User: The target is arsenate reductase: MKATIWHNPGCGTSRNTLALLHDTPGVEVTVVEYLKTPPSRDKLAQLYRDAGIAPREGLRKRGTDAEERGPTEADDDIVLDAMAADPKLIERPLVETDRGVRLCRPMERVREIL

The starting minibinder is: SLAEEYKFIKKQMSKENYEKIIEFVEKKVGKKAARELTKLVKELEGKSKAKIQYELDDFFDDLFGDNEEYIKLVQ

Here is the predicted structure of the unmutated complex.
């Protein structure tokens, strides 16, 4: 089974989720450091659709200027454009497998797609 | 240095000295971050020590997780 994680090594939840993936037998892990290699707007849209959440549910509030950039309610296109322009706004970690996508907060959410 | 500040924060977490952590955040980051941390600490009242430490670590990862020196410290 293949898994892709959009990872931030400075984030404990992201590190713990990656460790869970590595500890799961039969999982081949691809790590994308999204702050260095930002996902496209279209990729973000696909990830949130497949996770069954709105892009605004994936906004990172703490440690960013999300509130200063504008209201957090905005329609999906505004939020996706903001995330694509500033990947710091992307809550982490997102994980994709052939069984779906999850925003793994808490980390245990990743078990739903393994 | 950031290493000394990180060590200070971990020490205060282990001692459950949350007011000292909030004071540090106010001075280092600002009043908005300190208010957010105050709310978080109140929400965590009654939770296990492990849950509180996890959520506080997550809070600091949100604040500093983009900083390369911080990334070295937490890896």
């Amino acid at each position: 089974m293949k898994a892709t994680i959009w990872h931030n090594p400075g984030c404990g939840t992201s590190r713990n989720t990656l460790a869970l993936l590595h500890d799961t037998p039969g999982v081949e892990v691809t790590v994308v450091e999204y702050l260095k290699t930002p996902p496209s707007r279209d990729k973000l849209a696909q990830l949130y659709r497949d996770a069954g959440i709105a892009p605004r549910e994936g906004l990172r509030k703490r440690g960013t200027d999300a509130e200063e950039r504008g209201p957090t309610e905005a329609d999906d296109d505004i939020v996706l454009d903001a995330m694509a322009a500033d990947p710091k706004l992307i809550e982490r970690p997102l994980v994709e497998t052939d069984r779906g996508v999850r925003l793994c907060r808490p980390m245990e959410r990743v078990r739903e797609i393994l | 240095s950031l290493a000394e500040e990180y060590k200070f924060i971990k020490k205060q977490m282990s001692k459950e000295n949350y007011e000292k952590i909030i004071e540090f955040v106010e001075k280092k980051v600002g009043k908005k971050a300190a208010r957010e941390l105050t709310k978080l600490v109140k929400e965590l009242e009654g939770k296990s020590k492990a849950k509180i430490q996890y959520e506080l670590d997550d809070f600091f990862d949100d604040l500093f997780g983009d900083n390369e020196e911080y990334i070295k410290l937490v890896q």

Every structure and every effect on binding discussed here is computed rather than measured. What does the binder mutation G65P do?

Reply: Predicted affinity decreases. Binder Gly65 sits in a loop that grazes target Asn8 and Gly10, and the variant cannot be placed reliably. Proline may restrict a backbone that needs glycine's flexibility.

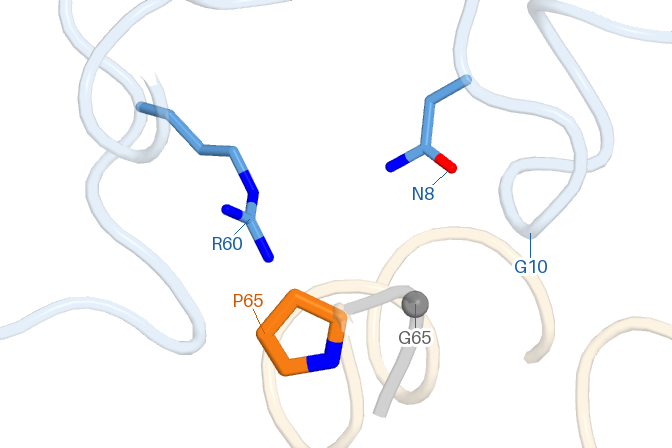
G65P laid onto the parent's pose, with the old residue gray, the new one orange, and target Asn8, Gly10 and Arg60 blue. In every panel, a dashed line is a polar contact in that particular model; the description keeps to bonds found in a majority of the models.

User: What about D62A with L63M?

Reply: This variant is a poorer predicted binder, with an uncertain pose. In binder helix 4, Asp62 forms salt bridges with target Arg60, Arg62 and Arg92, while Leu63 has no steady contact. Losing the negative charge is the likelier cause, though the mutations are not separated.

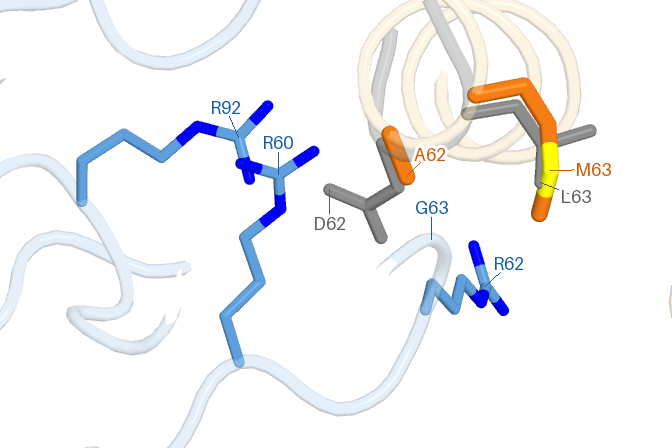
D62A and L63M with target Arg60, Arg62, Gly63 and Arg92.

User: And I71L?

Reply: The modelled interaction gets weaker. Ile71, in binder helix 5, rests against target Pro9, and no dependable pose emerges with leucine. Both are similarly hydrophobic, so shape may matter.

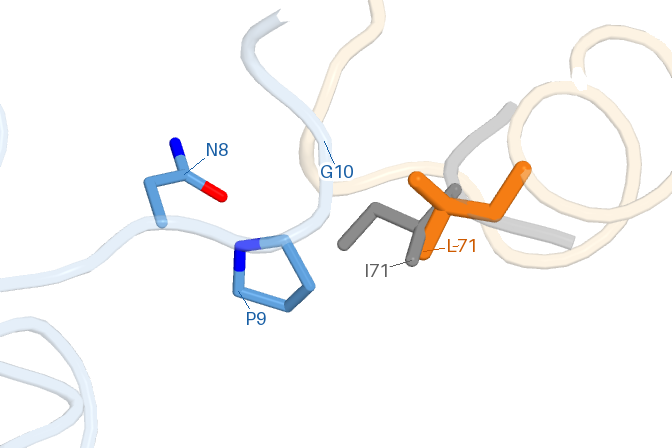
I71L beside target Asn8, Pro9 and Gly10.

User: How do D62Q and G65K fare together?

Reply: Predicted affinity decreases, and the new contacts are unresolved. Glutamine can hydrogen bond but cannot replace the binder's salt bridges at position 62. Lysine also brings bulk and positive charge near an arginine-rich target surface. Either could hurt.

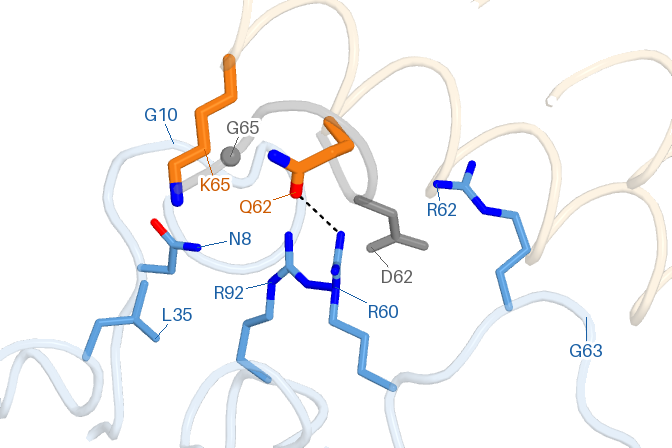
D62Q and G65K with target residues including Asn8, Arg60, Arg62 and Arg92.

User: What happens with I71Q?

Reply: It gives a poorer predicted binder. A polar amide replaces the hydrophobic side chain against target Pro9, but without a trustworthy pose the cause stays unclear.

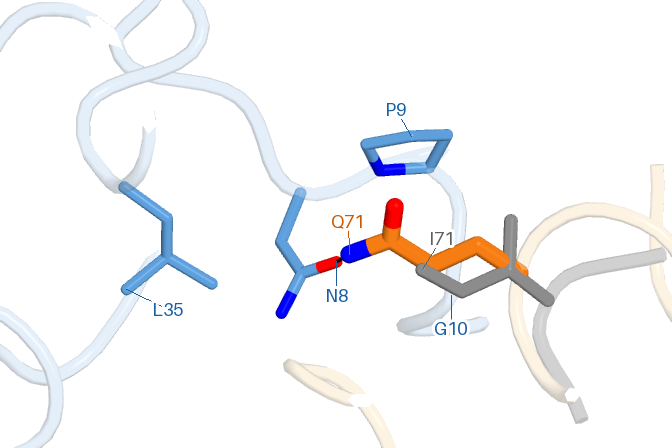
I71Q near target Asn8, Pro9, Gly10 and Leu35.

User: And S14A together with I71Q?

Reply: Predicted affinity increases greatly, and this becomes the parent sequence. Binder Gln71 keeps isoleucine's contact with target Pro9, adds packing against Gly10 and hydrogen bonds to Asn8. Binder Asp66 also engages the target, gaining a hydrogen bond to Asn8, contact with Leu35 and a salt bridge with Arg60.

Since I71Q alone loses ground, S14A makes the difference in this background. Yet neither serine nor alanine at that helix 1 position steadily touches the target, so the contacts do not explain why.

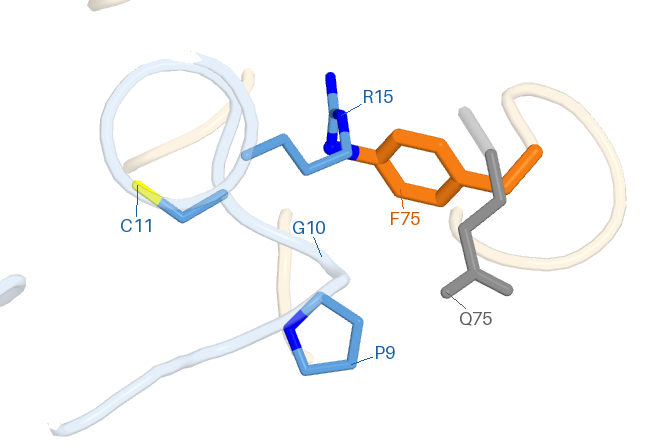
Q75F near target Pro9, Gly10, Cys11 and Arg15.

User: Before moving on, how does Q75F, made on the starting sequence ahead of that pair, fare?

Reply: The modelled interaction gets weaker than that of the start. The binder's terminal Gln75 only brushes target Pro9 and Arg15, and an aromatic ring there yields no clear pose. Only S14A and I71Q carry forward.

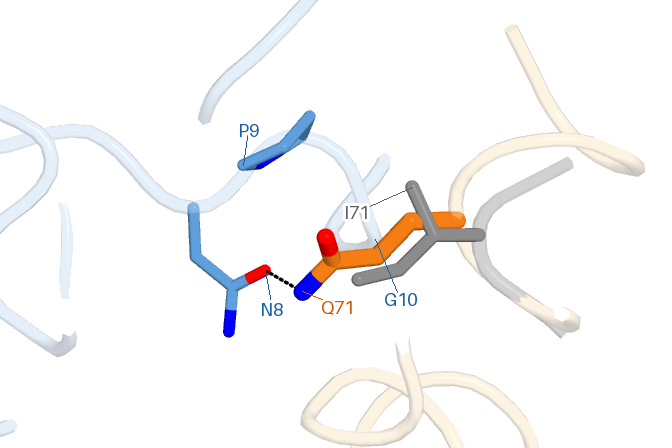
I71Q in the S14A variant, with target Asn8, Pro9 and Gly10.

User: What do F59M and E68D do?

Reply: They make a far poorer predicted binder, with no settled placement. Binder Phe59 lies against target Arg62, while binder Glu68 just reaches target Lys36. Aromatic rings pair well with arginine's flat charged group, so losing the ring may matter, as may shortening the acid.

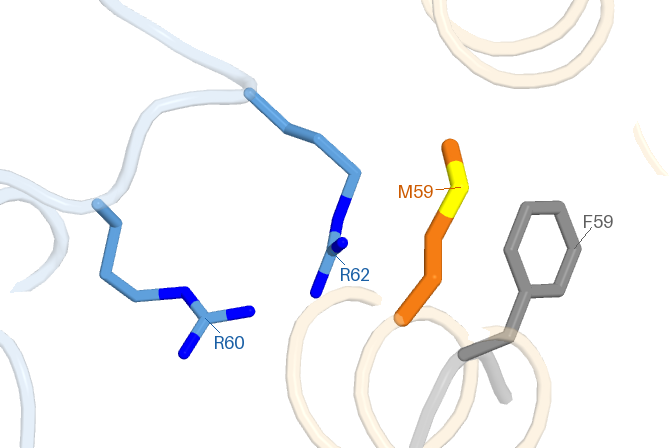
F59M beside target Arg60 and Arg62.

User: What about D57N with F59Y?

Reply: The modelled interaction gets stronger, and both mutations join the parent sequence. Binder Tyr59 keeps a ring against target Arg62, and position 57 has no steady contact before or after. Elsewhere, binder Lys32 gains a salt bridge with target Glu67. That may contribute, but neither mutation can take sole credit.

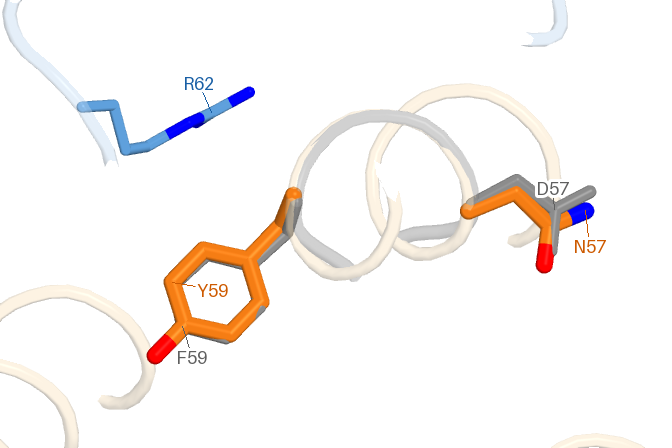
D57N and F59Y with target Arg62.

User: And E36Q with Q71Y?

Reply: Predicted affinity decreases sharply, and the pose becomes unreliable. Glu36, in binder helix 3, sits near the like-charged target Glu67, so neutralizing it looks harmless. Tyrosine, however, may fit poorly where binder Gln71 meets target Asn8, Pro9 and Gly10. Neither effect is isolated.

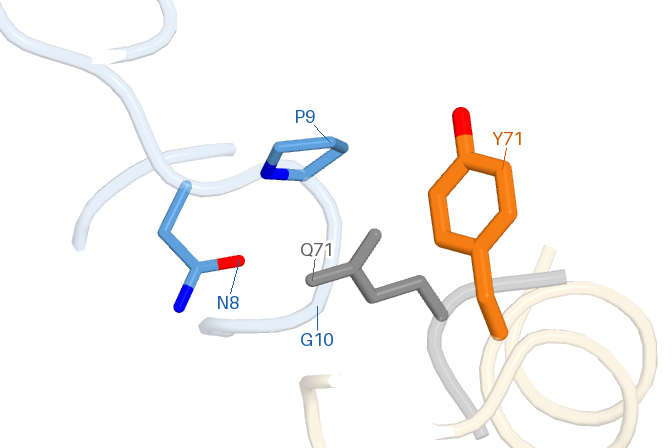
Q71Y beside target Asn8, Pro9 and Gly10.

User: What comes of Y54D and Y59E?

Reply: The modelled interaction gets much weaker. Binder Tyr54 hydrogen bonds to target Thr13, and binder Tyr59 leans on target Arg62. The replacements have no well-defined contacts, suggesting that extra negative charge cannot stand in for these rings, even near arginines.

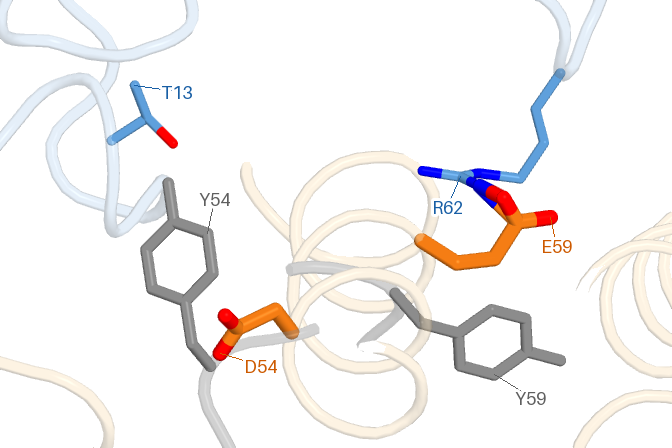
Y54D and Y59E with target Thr13 and Arg62.

User: How does L63H fare?

Reply: It is a better predicted binder and becomes the parent sequence. Binder Leu63 hardly reaches target Gly63, whereas histidine settles against it. Binder Lys32 adds a salt bridge with target Glu68, and binder Asp66 gains contact with target Lys88. These gains apparently outweigh a lost backbone hydrogen bond between binder Asp61 and target Arg92.

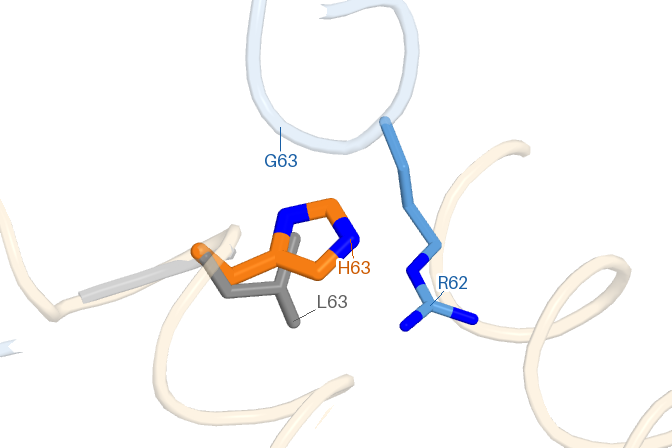
L63H beside target Arg62 and Gly63.

User: What about Y54R with D58I?

Reply: Predicted affinity decreases steeply, leaving no credible pose. Isoleucine cannot form binder Asp58's salt bridges with target Arg62 and Arg105. Arginine replaces the tyrosine that bonds to target Thr13 and adds positive charge near a positive surface. Both plausibly contribute.

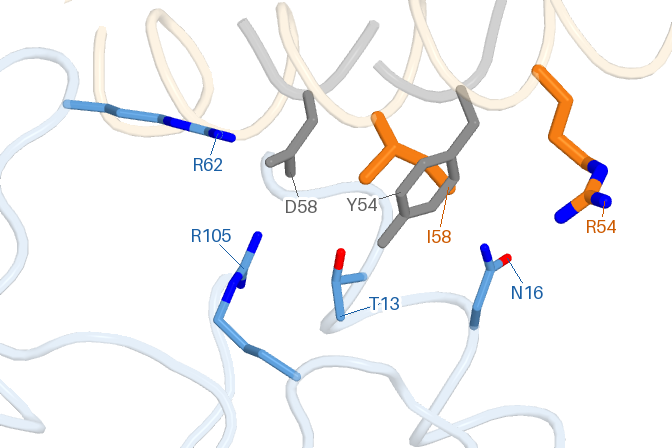
Y54R and D58I with target Thr13, Asn16, Arg62 and Arg105.

User: And D61L?

Reply: The variant is a much poorer predicted binder. Binder Asp61 tucks against target Gly10 and Cys11 and hydrogen bonds to the backbone of Gly12. Leucine's side chain cannot accept that bond, which may be why no convincing pose appears.

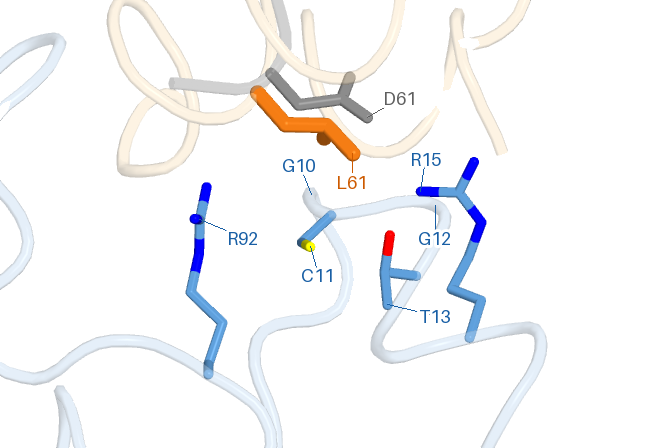
D61L laid onto the parent's pose, with target residues including Gly10, Cys11 and Gly12.

User: What does Y70H do?

Reply: The modelled interaction gets far weaker, and the placement is doubtful. Tyr70, in binder helix 5, only skims target Gly10, so its contacts do not explain a loss this large.

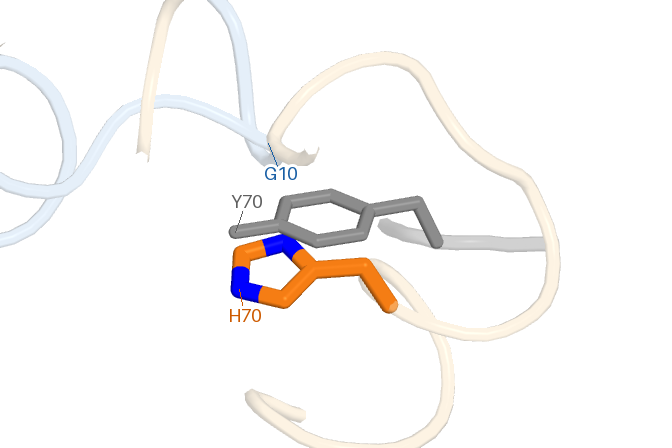
Y70H near target Gly10.

User: How about G65L?

Reply: Predicted affinity decreases greatly, with no reliable pose. Binder Gly65 lies close to target Asn8 and Gly10. Every variant replacing it fares worse, suggesting that the loop needs glycine's small size or backbone freedom.

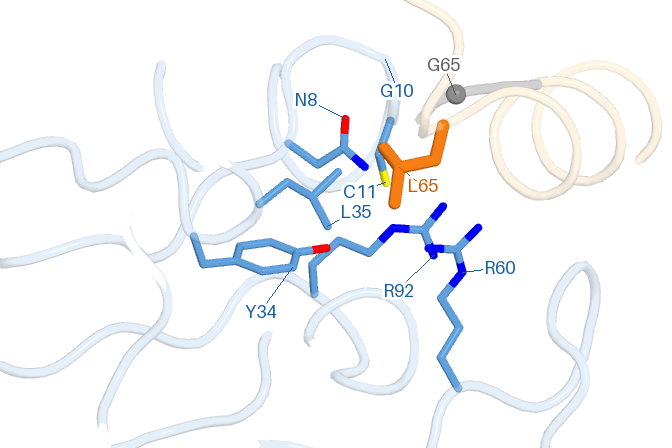
G65L laid onto the parent's pose, with target residues including Asn8, Gly10 and Arg60.

User: And E55Q?

Reply: Predicted affinity is essentially unchanged, so the parent sequence keeps Glu55. Either side chain at this helix 4 position only grazes target Arg62, so the charge appears to matter little.

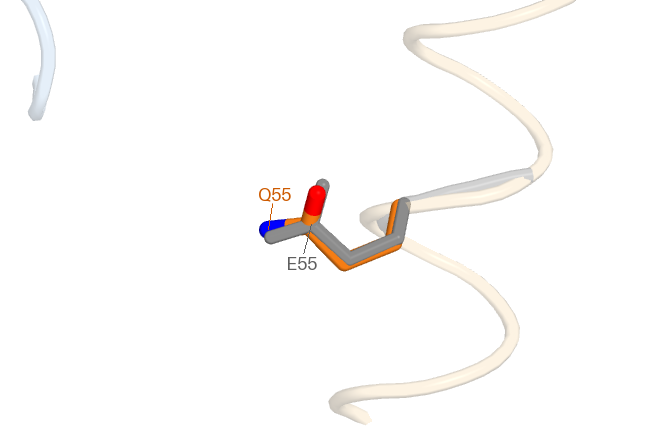
E55Q, with no target residue close enough to be drawn.

User: Which design is best overall?

Reply: The variant carrying S14A, D57N, F59Y, L63H and I71Q is a far better predicted binder than the start, with a confidently modelled interface: SLAEEYKFIKKQMAKENYEKIIEFVEKKVGKKAARELTKLVKELEGKSKAKIQYELNDYFDDHFGDNEEYQKLVQ

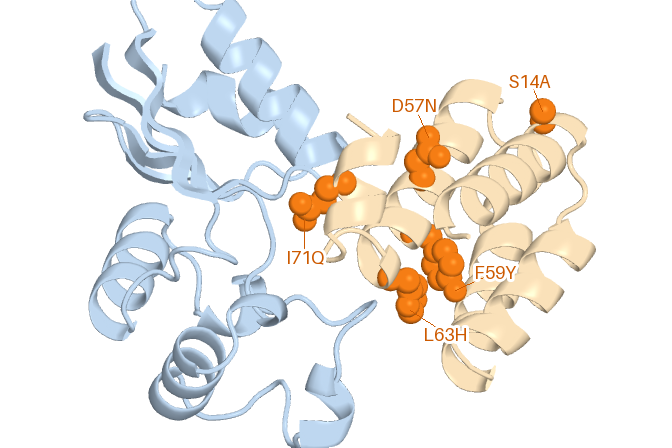
The final complex, with the target pale blue, the binder pale orange and the side chains that differ from the start as orange spheres.

User: What does this target want from a binder?

Reply: The predictions favor precisely placed acids on binder helix 4: Asp58 and Asp62 for the target's cluster of Arg60, Arg62, Arg92 and Arg105, and Asp61 for the backbone of target Gly12. They also favor rings alongside, with binder Tyr54, Tyr59 and His63 meeting target Thr13, Arg62 and Gly63, respectively.

Beyond that helix, they favor binder Gly65 in the loop, Asp66 facing target Asn8 and Arg60, and an amide at position 71 bonding to target Asn8, provided binder Ala14 accompanies it. Binder Val74 adds packing against target Gly10 and Arg15. Salt bridges join binder Lys32 to target Glu67 and Glu68, and binder Glu68 to target Lys36.

The predictions disfavor variants that remove those helix 4 acids, lose the rings at binder positions 54 and 59, replace Gly65 or Tyr70, or put aromatic side chains at positions 71 or 75.